# Editing a nanobody against a GNAT family N-acetyltransferase

The target was a GNAT family N-acetyltransferase from Bacillales, possibly a single domain of the protein.

Target sequence: MQYYKIDKITKENFGNSFGNIYGIDQFIGETEYWNRGVGTLLVSSVVSFLYEHEKADKVIMDPQVRNLRALRCYEKCGFKKVKILPKHELHEGEYRDCWLIEHTRD

The site combined target helix residues (I9, T10, E12, N13), strand residues (Q2, Y4, D25, I60, H88, E89, L90, Y95) and loop residues (D7, F14, D62, P86, K87). The binder was a 117-residue nanobody, numbered sequentially along its chain, and served as the first lead.

Starting binder: QVQLQESGGGLVQPGGSLRLSCAASGFTFSSYNMRWYRQAPGEEREFVAFIYLHDDYTNYADSVKGRFTISRDNGKNTLYLQMNSLKPEDTAVYFCVASRRFRGASWGQGTQVTVSS

In silico complex, binder last:
């Protein structure tokens, strides 16, 4: 699981939010080898770190629409669905729709 | 490593047309969203046009809607900007910009477009 700061161009691309925004990627398959309860703890820990140490105002992710188990996990961590990003990711020769999801401190 | 090279800029009369190209290498072009930005002397870089990674989803700055058309050819790893009805205010260096998902953008070197009498 990696995190990164969202630059101005990327904010403009996704409907613009002001402030210090961070994104979190998960590598497909990383949580498949772990107990699924551990996934919730890992995600929550990264979000807390971004708020406390990187001074994030918002955290976003782009999970595939078909990844229902991951979406459920992220929603339990306080992420909310914002909008569909059609054909956002090329995966194994197929374009995949993704959710834009966000977590805010408030 | 993302490599982007713009071409097709030049001097043109008001009302004229130009077609910009951006050759891409070092990455899977079809997995990247593409944009054109421009920068006039003494100004900040401004958004011009956006195209999704393989589809007709496009978006334009209000100042260029109806005059500019962004397109891509994923088979040739090339991004295009057709610029019609050019005005003096379109004078700028035009940059090709590539990004994947929420990762930071990669920029080309730019090509100069000058619109003057």

No candidate was made or tested, so all structures and outcomes here are computed.

## A to Y at position 105

In the computational screen, A to Y at position 105 was predicted to weaken binding. In CDR3, A105 had rested against target I9 and made a backbone hydrogen bond to target D7. The candidate could not be placed reliably, perhaps because a ring needed more room than a methyl group.

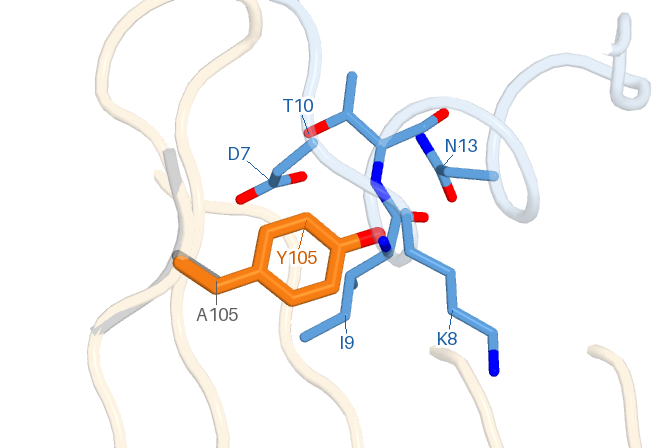
A to Y at position 105, overlaid on the earlier pose near target D7 and I9, with the old side chain gray, the new one orange and target residues blue. Here and below, any dashes link polar atoms that lie close in one sampled model; the text goes by what most predictions agree on, which may be fewer bonds.

## L to S at position 53, G to S at position 104

L to S at position 53 with G to S at position 104 seemed, in the model, to hurt binding. L53 in CDR2 had lain against target H88, L90 and Y95, while G104 in CDR3 only grazed target D7. No dependable pose emerged, and the two effects could not be separated.

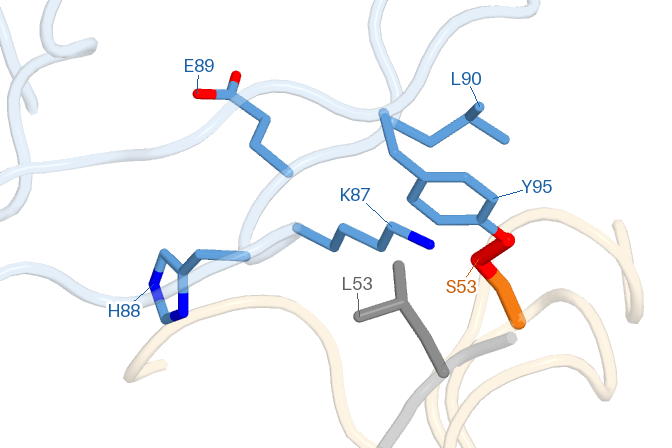
L to S at position 53, near target H88, L90 and Y95.

## F to L at position 50, Y to Q at position 52, R to L at position 103

For F to L at position 50, Y to Q at position 52 and R to L at position 103, the prediction was a loss of affinity. In CDR2, F50 had touched target N13, and Y52 had met target P86 and K87. R103 in CDR3 had hydrogen-bonded to target Q2 and paired with target D25, which leucine could not do. The pose became uncertain, with no single edit identifiable as the cause.

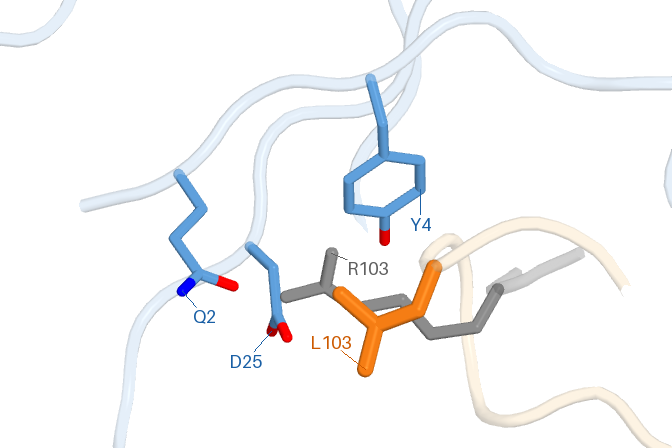
R to L at position 103, near target Q2, Y4 and D25.

## N to Y at position 33, Y to R at position 52

With N to Y at position 33 and Y to R at position 52, predicted affinity rose far above the current lead's. N33 in CDR1 had lacked a steady partner, whereas Y33 reached target H88 with both ring contact and a hydrogen bond. R52 still touched target P86 but gave up the bond to its backbone and the contact with target K87. Binder R35 also gained a salt bridge to target E12. This candidate became the current lead.

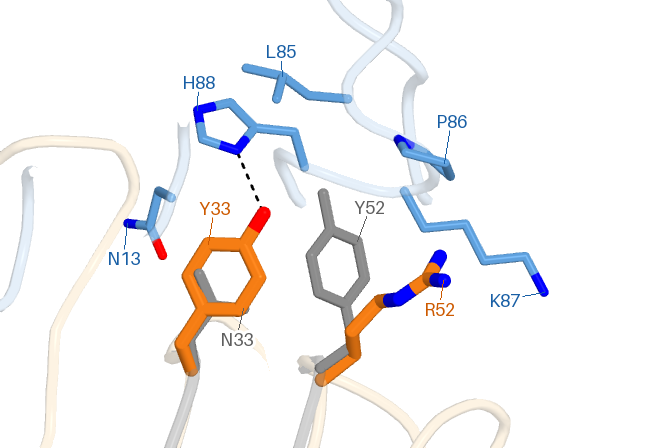
N to Y at position 33 and Y to R at position 52, near target P86, K87 and H88.

## L to W at position 53

L to W at position 53 came with a large setback in predicted complex formation. In the current lead, L53 sat against target E89 and Y95. Tryptophan yielded no trustworthy pose, suggesting that its double ring was too bulky there.

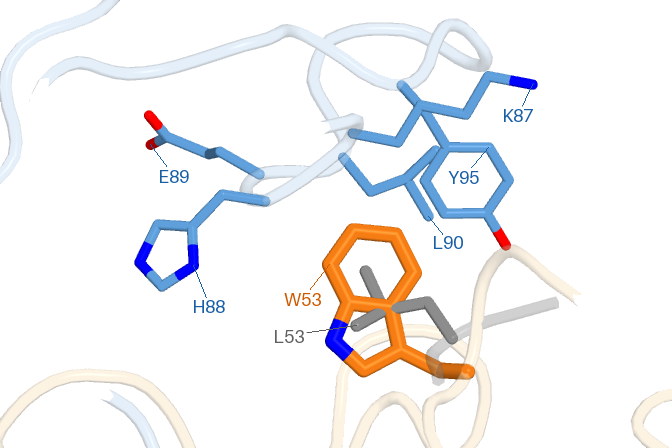
L to W at position 53, near target E89, L90 and Y95.

## L to S at position 53

Against the current lead, L to S at position 53 gave a much looser modelled hold, again without a reliable pose. Small, polar serine probably could not replace leucine's nonpolar contact with target E89 and Y95.

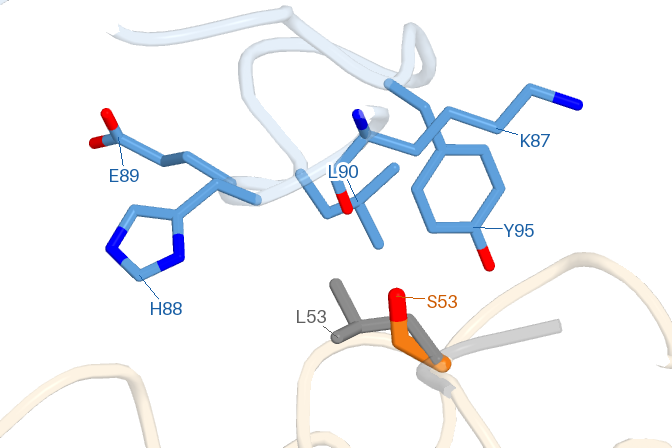
L to S at position 53, overlaid on the earlier pose near target E89 and Y95.

## Y to F at position 33, L to F at position 53, F to V at position 102

Y to F at position 33, L to F at position 53 and F to V at position 102 were together predicted to weaken binding. F33 lacked the hydroxyl to bond with target H88, although F53 broadened its contacts to target H88 and L90. In CDR3, F102 had filled a largely hydrophobic pocket. The smaller V102 kept target F14 and I60 and gained a backbone bond to D62, but lost Y4, I6, L85, H88 and L100. Binder R52 also approached the like-charged target K87. Any of these losses or strains may have contributed.

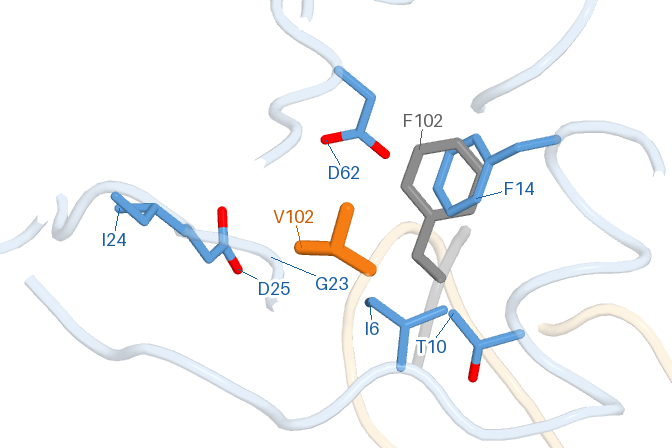
F to V at position 102, near target I6, F14, D25 and D62.

## Y to A at position 33

Y to A at position 33 seemed to hurt predicted binding badly. Alanine removed the ring and hydroxyl that had engaged target H88, and the binder could no longer be placed with confidence.

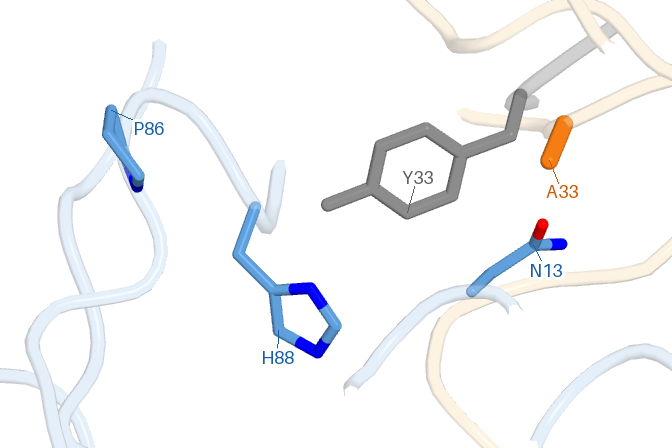
Y to A at position 33, near target N13, P86 and H88.

## R to K at position 101

For R to K at position 101, the expected outcome was lower affinity. R101 in CDR3 had formed salt bridges with target D25, D62 and E89 and leaned on H88. Lysine kept only the bridges to D62 and E89. Arginine's broad guanidinium group apparently spanned the three acids better than one amine.

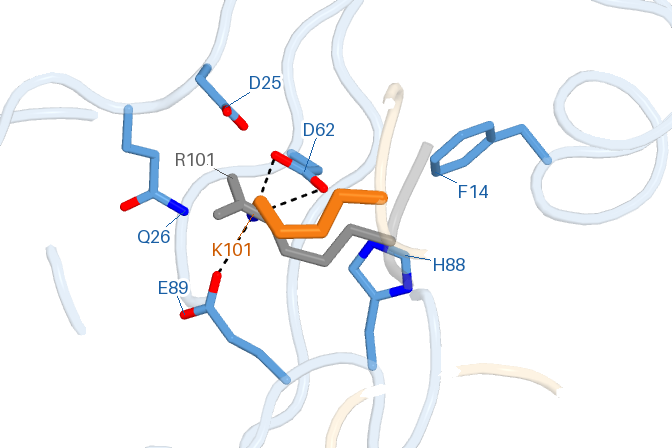
R to K at position 101, near target D25, D62 and E89.

## S to R at position 30, Y to N at position 33, F to L at position 102

With S to R at position 30, Y to N at position 33 and F to L at position 102, predicted affinity stayed about level. Position 30 in CDR1 traded a backbone bond to target Y95 for contact with target L90. N33 let go of target H88, while L102 stayed in the pocket by target F14 and I60. Gains and losses may have cancelled, and the current lead was kept.

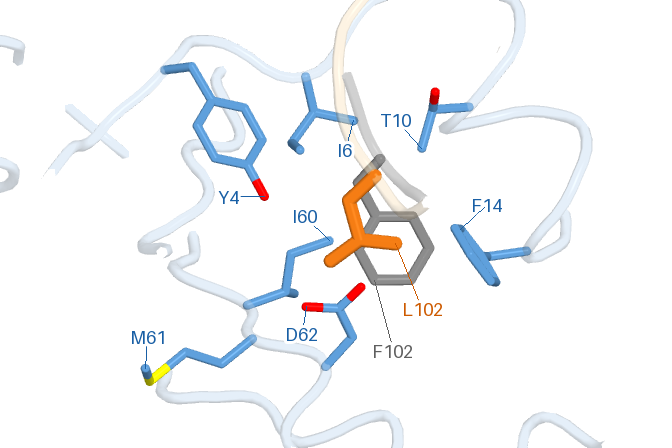
F to L at position 102, near target Y4, F14 and I60.

## R to G at position 103

R to G at position 103 brought a steep decline in predicted complex formation, with no settled pose. Glycine removed the hydrogen bond to target Q2, the contact with Y4 and the salt bridge to D25, and may also have made CDR3 floppier.

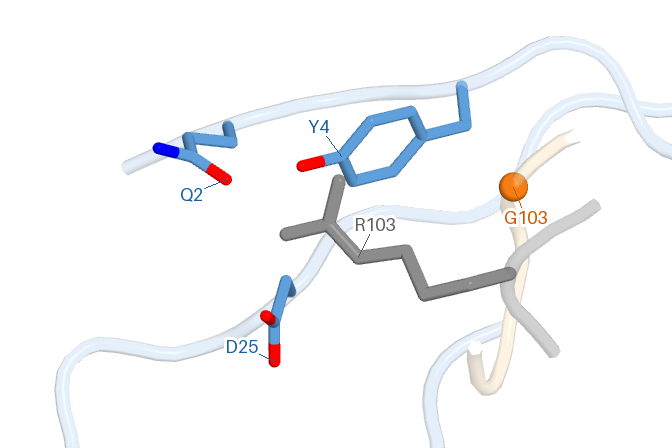
R to G at position 103, near target Q2, Y4 and D25.

## Y to N at position 33

Y to N at position 33 loosened the modelled hold. Asparagine only brushed target N13 and seemed too short to reach target H88. Because binder R52 remained, this reversal showed that tyrosine contributed in its own right. The contacts did not clearly explain why alanine had fared worse still.

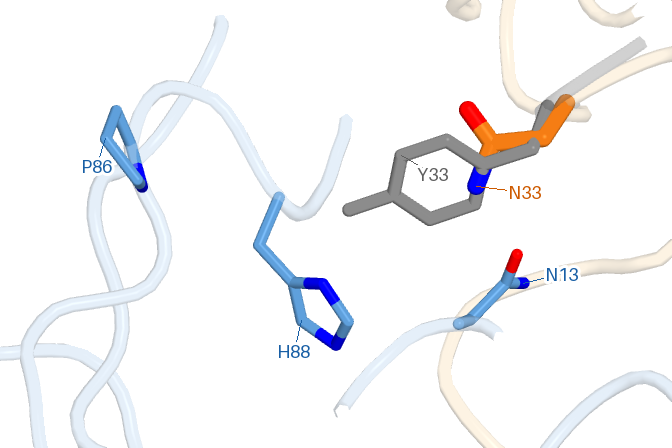
Y to N at position 33, near target N13 and H88.

## F to L at position 102

Alone, F to L at position 102 was predicted to strengthen binding. Leucine kept target Y4, F14, I60, D62 and L100, gained T10 and M61, and lost I6, N13, L85 and H88. Its flexible side chain may have fitted the pocket more comfortably, though the contacts alone did not explain the gain. This candidate became the current lead.

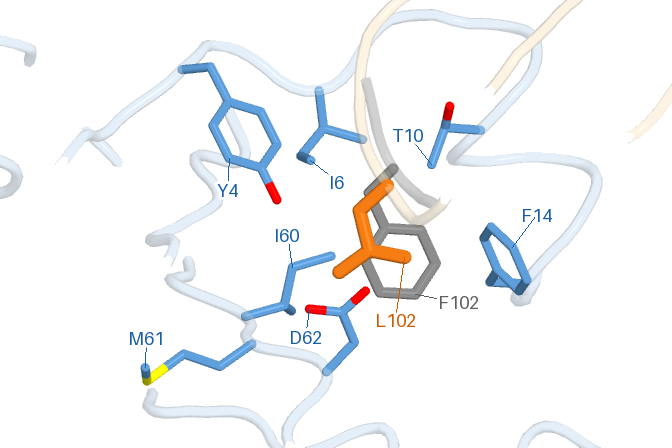
F to L at position 102, near target T10, F14, I60 and M61.

## Y to S at position 33, R to K at position 35

Y to S at position 33 with R to K at position 35 seemed, by prediction, to hurt binding severely. Serine lost tyrosine's contacts with target F14 and H88. In CDR1, K35 preserved the hydrogen bond to target N13 but not the contact with I9. The result matched earlier losses of Y33, although lysine's share was unknown.

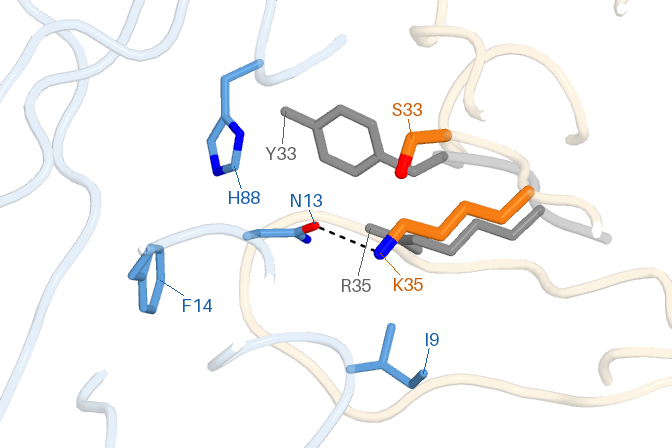
Y to S at position 33 and R to K at position 35, near target I9, N13, F14 and H88.

## S to R at position 30, H to A at position 54, S to Q at position 99

For S to R at position 30, H to A at position 54 and S to Q at position 99, the prediction was a gain of affinity. R30 again exchanged the backbone bond to target Y95 for contact with L90, while A54 in CDR2 still touched target Y95 as histidine had. In CDR3, the longer Q99 hydrogen-bonded to target T10, where serine had had no steady partner. No edit could be credited alone, and all three entered the current lead.

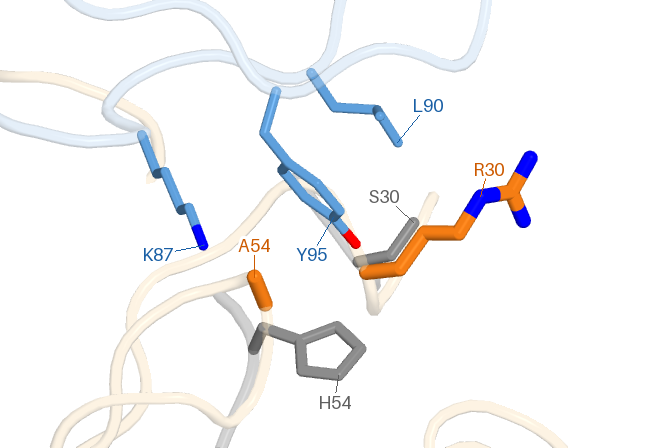
S to R at position 30 and H to A at position 54, near target K87, L90 and Y95.

## Y to F at position 33, L to I at position 53, R to K at position 101

With Y to F at position 33, L to I at position 53 and R to K at position 101, predicted affinity sank far below the current lead's. F33 kept its ring contacts but lost the hydrogen bond to target H88, and K101 again missed target D25. I53 retained target E89 and Y95 and added L90. The two lost polar links were plausible causes, though their shares were unresolved.

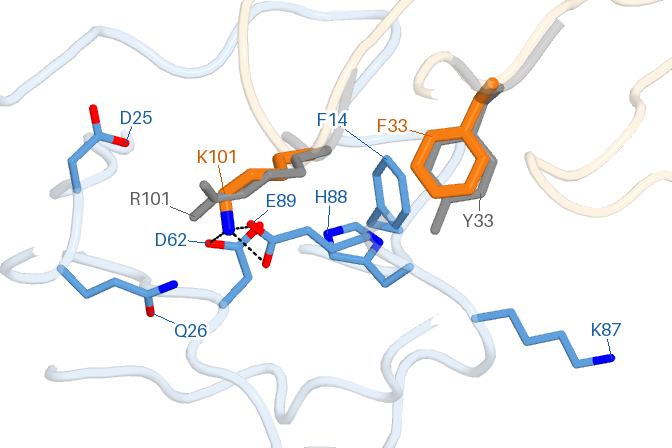
Y to F at position 33 and R to K at position 101, near target D25, D62, H88 and E89.

## The final design and what the target favored

The best design carried R30, Y33, R52, A54, Q99 and L102. Its interface was modelled confidently, and its predicted binding was far better than the starting binder's.

Final binder: QVQLQESGGGLVQPGGSLRLSCAASGFTFRSYYMRWYRQAPGEEREFVAFIRLADDYTNYADSVKGRFTISRDNGKNTLYLQMNSLKPEDTAVYFCVAQRRLRGASWGQGTQVTVSS

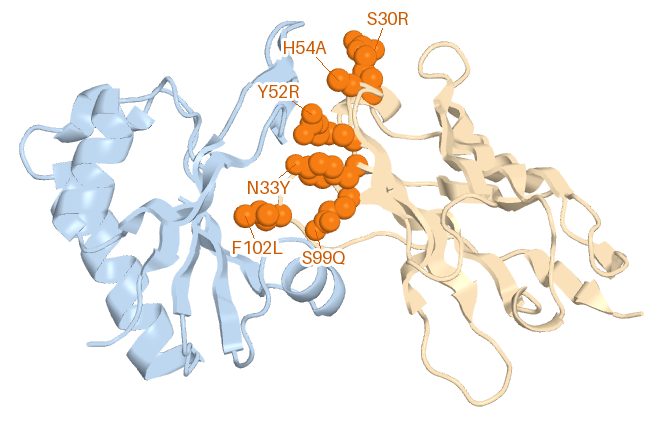
The final complex, with the target pale blue, the binder pale orange and side chains that differ from the start as orange spheres.

The predictions favored a binder built around CDR3: arginine at 101 for target D25, D62 and E89, arginine at 103 for target Q2, Y4 and D25, and leucine at 102 for the pocket by target F14 and I60. They also favored tyrosine at 33, offering target H88 a ring and a hydroxyl, a medium hydrophobic residue at 53 against target Y95, and alanine at 105 beside target I9. Support for binder R30, R52, A54 and Q99 came only from combined edits.

They argued against small residues at binder position 33, serine or tryptophan at 53, lysine at 101, glycine at 103 and tyrosine at 105.